Designing an antibody Fv against a Roseobacteraceae barstar (barnase inhibitor) domain-containing protein

Target: MPGHFKVYAEHRLAFLKFSGAAHIDDCFEIVSALIASPEWCSEYAIFIDNSGVTTYTGDFEDLQRFCGHLTDTGAFENPRMDVVYYAPSDLSFGIARMTQQVLGPRFPFRIHVYRDAGPALAKLGLEGTDLAKCSTFA

Starting Fv, each chain numbered sequentially: VH: QVQLQESGPGLVKPSQTLSLTCSFSGFEYSTYDTIDGWIRQPSGKGLEWLAHISYRGWEGYNPSLKSRLTISKDTSKNQVSLKITSVTAADTAVYFCAHSNFYMIPLTYWGQGTLVTVSS VL: DIQMTQSTSSLSASVGDRVTITCRASQSDDGYLNWYQQKPGKAVKLLIYYDDSSFSGVPSRFSGSGSGTDYTLTISSLQQEDFATYFCQQNNLFLFTFGQGTKLEIK

Structure prediction before any mutation:
């Protein structure tokens, strides 16, 4: 499974990581699993590490279907939620930017996209934490 | 690597349809959802985006010209084509094709351009 | 619709000069700014993308900076081959918008 998540309640954070061949269905699965997690709260920030993504399958119509899914969950209504993408490659950055442009007009949460991990972590106040040293889990 | 070559009529009479073809080499469409587009430049003027098409068939058009433009592709021939209907002298320009590896990634590779003159 | 404005249409400079070319977007959008170089009779070349990332093979004297609505392309030490026209460009899912260009000429 190319996507994984972990909830860090002490940081009020959901950490998501995608690697390898990313597919829009992975996004559906991860979001569903995150919402079902007893540790997650809709007030938490979301950090998305796309640094491991090497290929991508999905288009504008797929992202529109994903928007419908997020709306149906009712879990993404918090205007104070920050969603941060770490997307260092041109491909991962393009995916994150496309997602930002499709989702931004439809949801109250804020999406931020960074090519560097330092600024991405700093956006959520995570610089200098044990999480900032976190290499992704096996 | 990636190479692009425009092919066009050189001279077109007013009111006719201008047809342009871009041939690509040095990449395969199966890797990413890529973007191919057309840009023109009238003599002594700036660059004007006309249209683009993605590998999966998404089309985007310059709104001011949309009613006269049709972009299409033939992936088996590695070609992208543009038609402009009802041309006038204002359509005289150098026409470029360009390629991007993914949405939101810039137009990375450009052809050399082909001059099209609209004249009686 | 976003409009890109390069307020200076022509600049004169000498080899070795530091040159700054500016570009302004009509509104702050989620789009990112790209810079292109054009010489007469030549294919357009990508220089800078995503505001400040250098494309492969672009000399280190070229750099991009800026955010929001105001962007610059800087050439730290102008070379003879850098005399050309420079365009900024921003895009989103549906639109590709170019500035009108800044021509860099020999002083």
């Amino acid at each position: 499974m190319p996507g994984h998540f972990k909830v860090y309640a002490e940081h009020r954070l959901a950490f998501l990581k995608f690697s390898g061949a990313a597919h829009i269905d992975d996004c559906f699965e991860i979001v569903s699993a995150l919402i079902a997690s007893p540790e997650w709260c809709s007030e938490y920030a979301i950090f998305i590490d796309n640094s491991g993504v090497t290929t991508y399958t999905g288009d504008f119509e797929d992202l529109q279907r994903f928007c419908g899914h997020l709306t149906d969950t009712g879990a993404f209504e918090n205007p104070r939620m920050d969603v941060v993408y770490y997307a260092p490659s041109d491909l991962s950055f393009g995916i994150a930017r496309m997602t930002q442009q499709v989702l931004g007009p439809r949801f109250p949460f804020r999406i931020h996209v960074y090519r560097d991990a330092g600024p991405a972590l700093a956006k959520l106040g995570l610089e200098g934490t044990d999480l900032a040293k976190c290499s992704t889990f096996a | 690597q990636v190479q692009l070559q425009e092919s066009g009529p050189g001279l077109v009479k007013p009111s006719q349809t201008l047809s342009l073809t871009c041939s690509f080499s040095g990449f395969e469409y199966s890797t990413y959802d890529t973007i191919d587009g057309w840009i023109r430049q009238p003599s002594g003027k700036g660059l004007e985006w006309l249209a683009h098409i993605s590998y999966r068939g998404w089309e985007g058009y310059n709104p001011s010209l949309k009613s006269r433009l049709t972009i299409s592709k033939d992936t088996s021939k590695n070609q992208v084509s543009l038609k402009i209907t009802s041309v006038t002298a204002a359509d005289t320009a150098v026409y470029f094709c360009a390629h991007s590896n993914f949405y939101m990634i810039p137009l990375t590779y450009w052809g050399q351009g082909t001059l099209v003159t609209v004249s009686s | 619709d976003i409009q890109m404005t390069q307020s200076t249409s022509s600049l004169s400079a000498s080899v070795g000069d530091r040159v700054t070319i500016t570009c302004r977007a009509s509104q702050s959008d989620d789009g990112y700014l790209n810079w292109y170089q054009q010489k007469p009779g030549k294919a357009v070349k990508l220089l800078i993308y995503y505001d400040d990332s250098s494309f492969s093979g672009v000399p280190s004297r070229f750099s991009g900076s800026g955010s929001g609505t105001d962007y610059t392309l800087t050439i730290s030490s102008l070379q003879q081959e850098d005399f050309a026209t420079y365009f900024c460009q921003q895009n989103n899912l549906f639109l590709f918008t170019f500035g009108q260009g800044t021509k860099l000429e020999i002083k």

All structures and outcomes here are computational predictions, not measurements.

VH Y32 grazes target L91, VL Y49 hydrogen-bonds to target D90, and VL L93 rests against target F60, M98 and Q101. Does VH Y32R with VL Y49L and L93F compromise binding? Yes, predicted binding is compromised. The complex cannot be modelled reliably, though leucine necessarily gives up tyrosine's hydrogen-bonding hydroxyl.

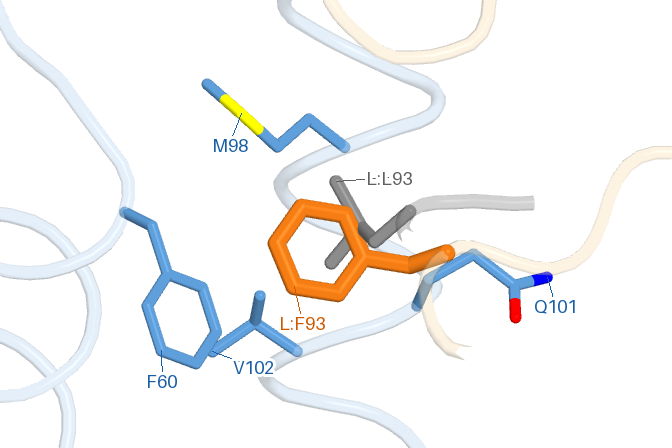
VL L93F near target F60, M98 and Q101, with the old side chain gray, the new one orange and target residues blue. The close-ups each come from a single predicted structure, whose polar contacts are dashed; the text goes by what most predictions agree on, which may be fewer bonds.

VH R56 forms salt bridges with target D59 and D62, and VH Y103 lies against target M98. Do VH R56Y and Y103W, with VH Y32F beside target L91, impair binding? Yes, predicted binding is severely impaired. No dependable structure emerges; losing the positive charge is one plausible cause.

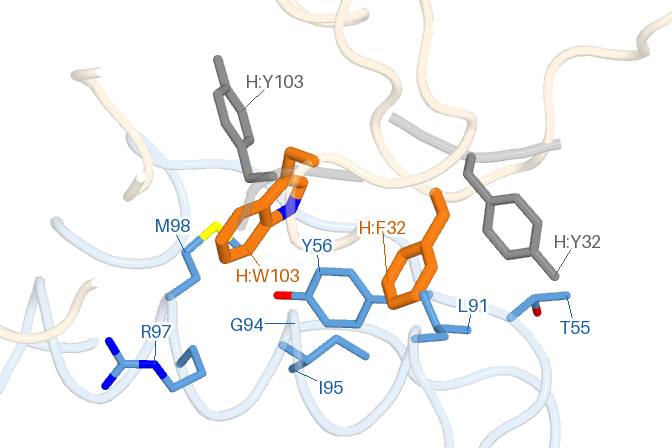
VH Y32F and Y103W overlaid on the earlier pose, near target Y56, L91 and M98.

What do VL Y49I, at the contact with target D90, and VL L93I, at the contact with target F60, M98 and Q101, do to affinity? They lower predicted affinity sharply. Placement is again uncertain, and either substitution could be responsible.

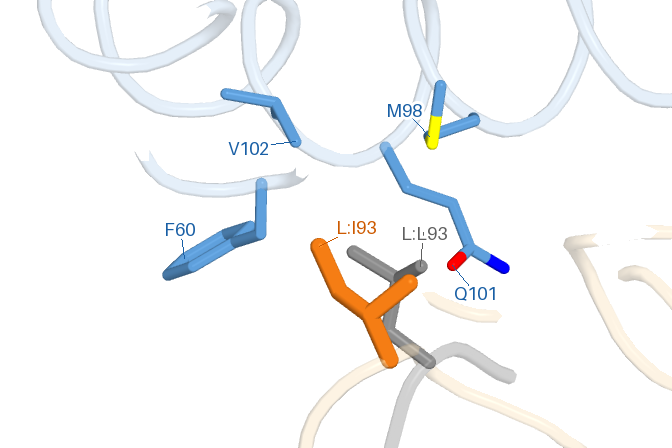
VL L93I near target F60, M98 and Q101.

VL D30 makes a backbone hydrogen bond with target R97 and touches target Q100. Does VL D30E make the association less stable? No, computed stability is about the same. Glutamate only skims target R97 and Q101, suggesting that aspartate's contacts contribute little overall. The starting design remains the current lead.

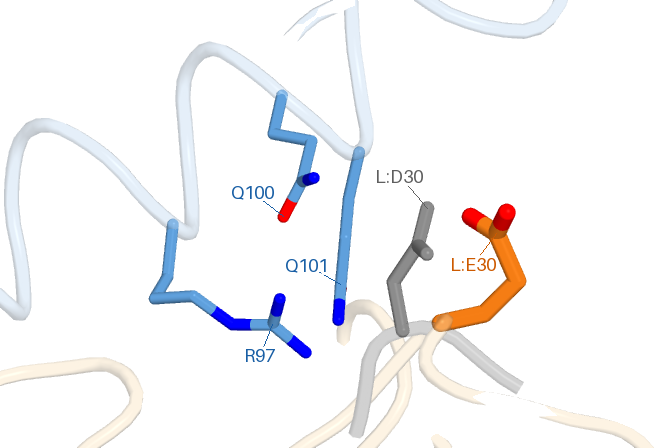
VL D30E near target R97, Q100 and Q101.

VL G31 lightly touches target R97 and Q101, and VL N92 brushes the latter. Do VL G31E and N92H raise, lower or preserve binding? They lower predicted binding. The modelled complex is too uncertain to explain why.

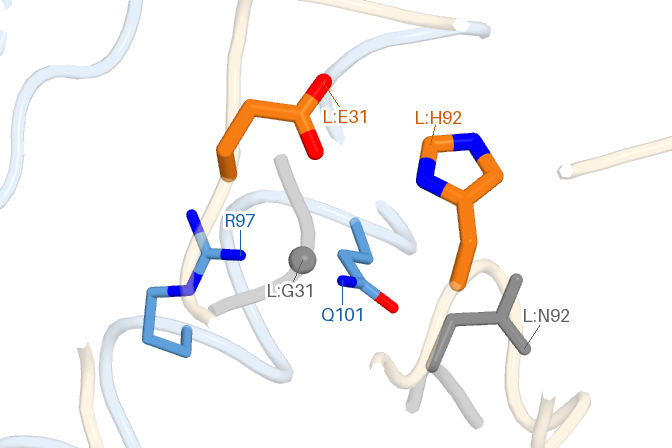
VL G31E and N92H near target R97 and Q101.

VL Y32 leans on target R97. Does VL Y32L compromise binding? It doesn't; predicted binding strengthens, and this candidate becomes the current lead. Leucine keeps the contact, while VH M104 reaches target G94 and VL L93 leaves target M98. The smaller side chain may let neighbouring loops settle differently.

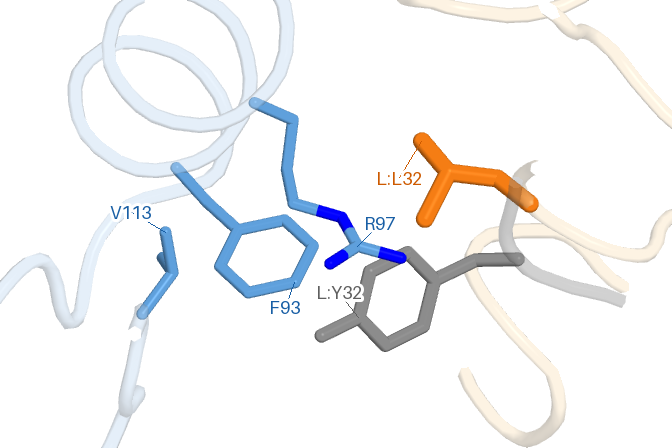
VL Y32L near target F93, R97 and V113.

VH D33 sits near the similarly charged target D59, VL L32 touches target R97, and VL L93 touches target Q101. Does VH D33W with VL L32K and L93I impair binding? Yes, modelled binding is impaired. Tryptophan spreads over target Y56, G58, D59 and M98, but VH F102 loses target I95 and VL Y50 loses its hydrogen bond to target D90. Lysine lies against target R97, where repulsion may add a cost.

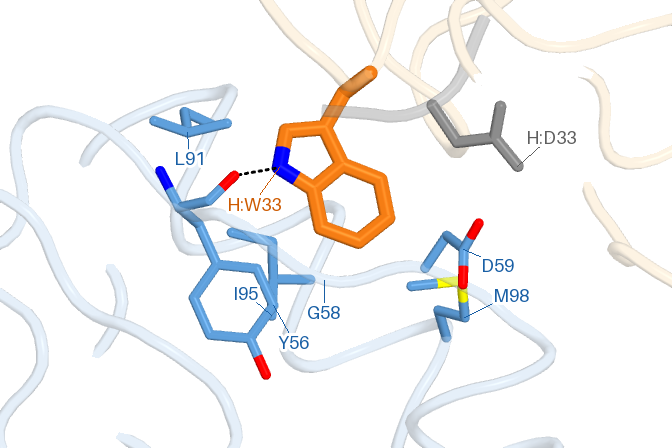
VH D33W near target Y56, G58, D59 and M98.

VH Y103 contacts target M98, and VL N92 grazes target Q101. What do VH Y103R and VL N92E do to affinity? Predicted affinity is essentially unchanged, and neither is kept. Arginine scarcely reaches target M98, but VL L93 regains that contact, perhaps compensating.

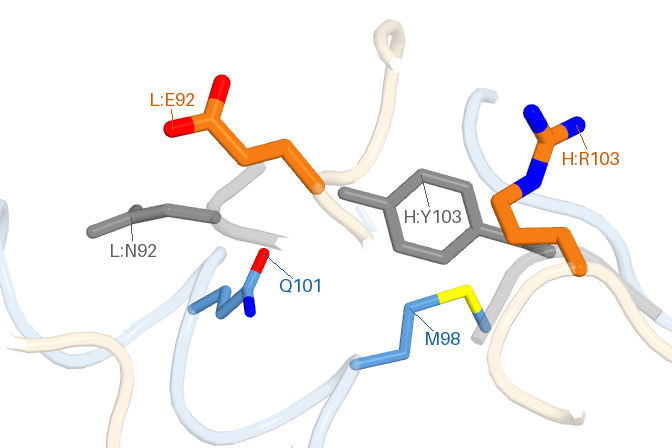
VH Y103R and VL N92E near target M98 and Q101.

VL L32 rests on target R97, VL N91 skims target Q101, and VL F94 meets target F60. Do VL L32G, N91D and F94W make the association less stable? Yes, it is predicted to be less stable. Glycine nearly loses its contact, and tryptophan turns to target Q101 and P105. The binder shifts and VH F102 and M104 leave target G94, probably loosening the fit.

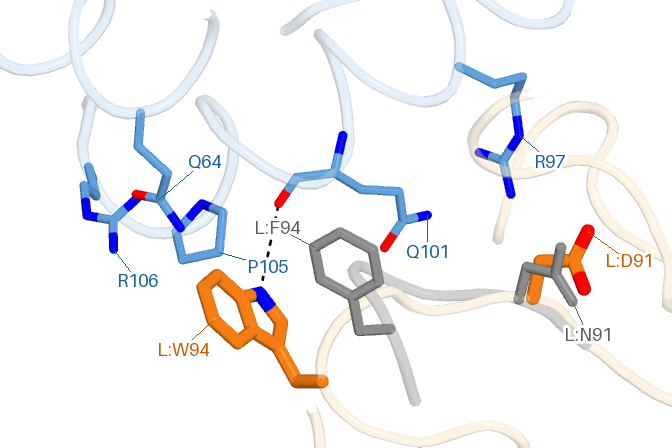
VL F94W and N91D near target R97, Q101 and P105, with the old binder overlaid on the new pose.

VH F102 covers target G94 and I95, while VL S53 and N91 brush target R115 and Q101, respectively. Does VH F102I with VL S53G and N91Q raise, lower or preserve binding? It greatly lowers predicted binding. In a shifted complex, isoleucine meets target L91 instead, and VL Y50 loses target D90. A flat ring may suit the helix surface at glycine better than a branched side chain.

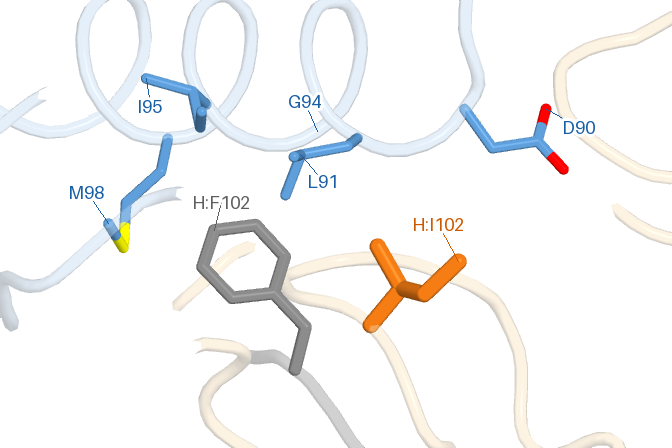
VH F102I near target L91, G94 and I95.

VH R56 pairs with target D59 and D62, VL G31 grazes target R97, and VL Y50 engages target D90 and F93. Does VH R56L with VL G31L and Y50N compromise binding? Yes, predicted binding is badly compromised. Without a trustworthy structure, the lost charge and aromatic ring are only suspects.

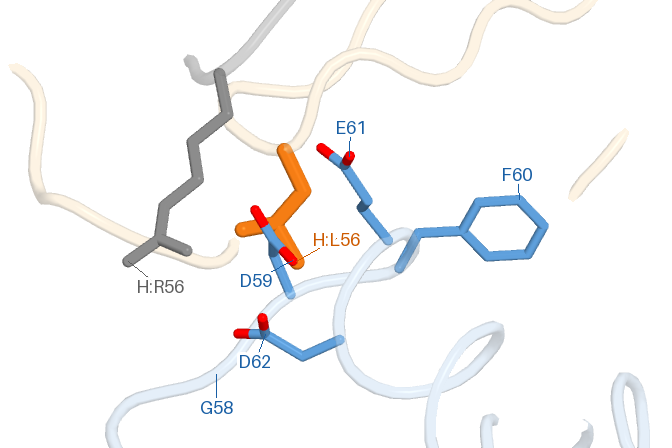
VH R56L overlaid on the earlier pose, near target D59 and D62.

VH W58 touches target F60, VH Y103 touches target M98, and VL D30 now has no consistent partner. Do VH W58L, VH Y103F and VL D30N impair binding? No, predicted binding improves greatly, making this the current lead. Both VH positions keep their partners. VL N30 makes backbone hydrogen bonds with target R97 and Q101, VL G31 adds one with target R97, and VL Y50 reaches target G94. A neutral amide may help the loop approach the helix, although no substitution is tested alone.

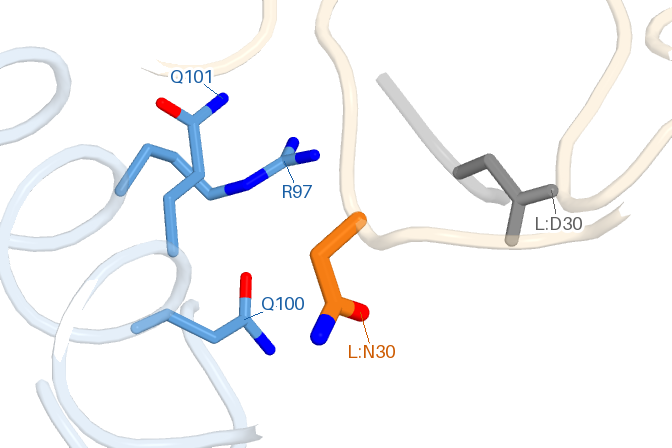
VL D30N near target R97, Q100 and Q101.

VH I105 has no persistent contact in the current lead. What does VH I105F do to affinity? It lowers predicted affinity. The ring reaches target D90 and L91, but VL Y50 loses target G94 and VL N91 loses a backbone hydrogen bond with target Q101. The added bulk may disturb how VL sits.

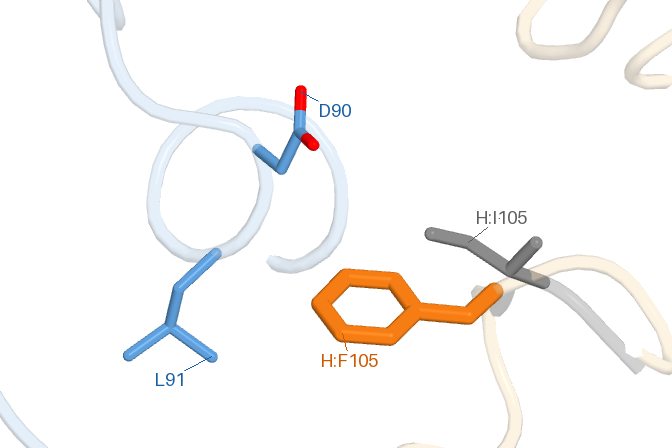
VH I105F near target D90 and L91.

Neither VH Y32 nor VH D33 now touches the target consistently. Do VH Y32E and D33N make the association less stable? No, it is predicted to become more stable, and this candidate is now the current lead. Glutamate hydrogen-bonds to target T57, and asparagine to the backbone of target Y56. These bonds probably help, as may removing a negative charge near target D59.

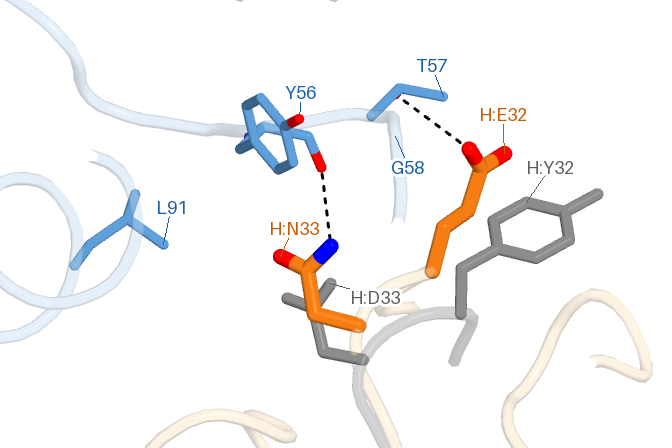
VH Y32E and D33N near target Y56 and T57.

VH M104 nestles among target F60, G94, R97 and M98, VH I105 now touches target D90, and VL Y50 engages target D90, F93 and G94. Do VH M104S, VH I105N and VL Y50V raise, lower or preserve binding? They lower predicted binding drastically. No reliable arrangement is found, plausibly because so much nonpolar surface disappears along with tyrosine's hydrogen bonds.

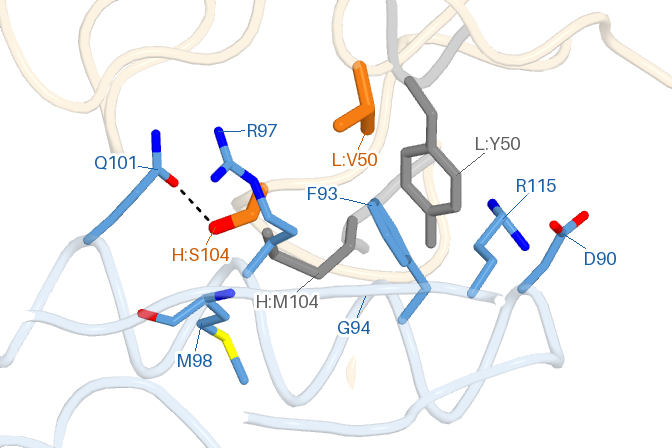
VH M104S and VL Y50V near target D90, F93, G94, R97 and M98.

VH F103 contacts target F60 and M98, VL N91 bonds through its backbone to target Q101, and VL F94 meets target F60. Does VH F103Y with VL N91S and F94A compromise binding? Yes, computed binding weakens. Tyrosine and serine preserve their positions' contacts, but alanine hardly reaches target F60, making that missing ring a likely contributor.

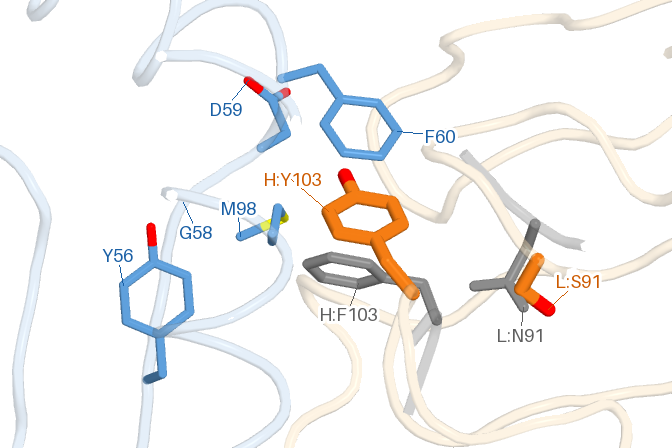
VH F103Y and VL N91S, with target Y56, F60 and M98.

VL G31 makes a backbone hydrogen bond with target R97, against which VL L32 also rests. Do VL G31T and L32I impair binding? Yes, predicted binding is impaired. Both contacts persist and VL D51 gains a salt bridge to target R97, so the contacts do not explain the decline.

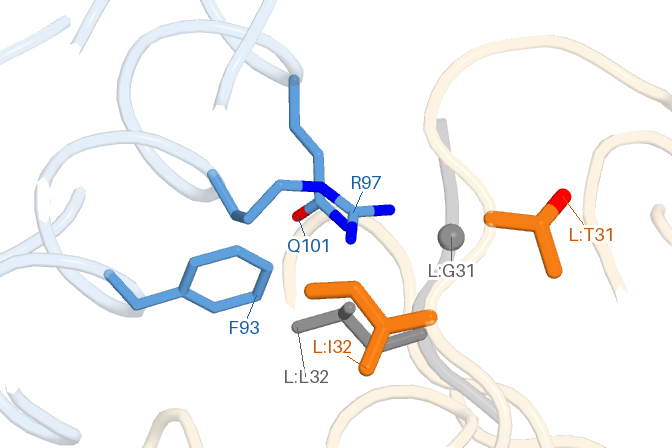
VL L32I and G31T near target F93, R97 and Q101.

The best design carries VH Y32E, D33N, W58L and Y103F with VL D30N and Y32L, and is predicted to bind far better than the start: VH: QVQLQESGPGLVKPSQTLSLTCSFSGFEYSTENTIDGWIRQPSGKGLEWLAHISYRGLEGYNPSLKSRLTISKDTSKNQVSLKITSVTAADTAVYFCAHSNFFMIPLTYWGQGTLVTVSS VL: DIQMTQSTSSLSASVGDRVTITCRASQSDNGLLNWYQQKPGKAVKLLIYYDDSSFSGVPSRFSGSGSGTDYTLTISSLQQEDFATYFCQQNNLFLFTFGQGTKLEIK

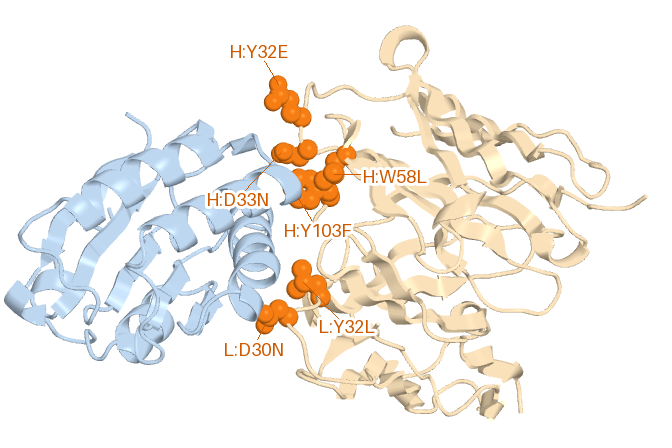
The final complex, with the target pale blue, the binder pale orange and substituted side chains as orange spheres.

The predictions favor a hydrophobic centre, with VH F102, F103 and M104 covering target F60 and the helix face from L91 to M98, and VL F94 adding a ring against target F60. VH position 103 shows some latitude, since a candidate with arginine there holds level. Around this centre, they favor tyrosines at VL 49 and 50 for target D90, arginine at VH 56 for target D62, and hydrogen-bonding side chains at VH 32 and 33 for target T57 and Y56. Along target R97 to Q101, the preferred set is VL N30, G31, L32 and L93, with leucine at 32 the only gain traced to a single substitution.

The predictions disfavor phenylalanine at VH 105 and, on the less direct evidence of combined substitutions, removing the VH 56 charge, shrinking the central hydrophobic residues or enlarging VL G31. Added contacts can come at the expense of existing ones, so each substitution is best judged across the whole interface.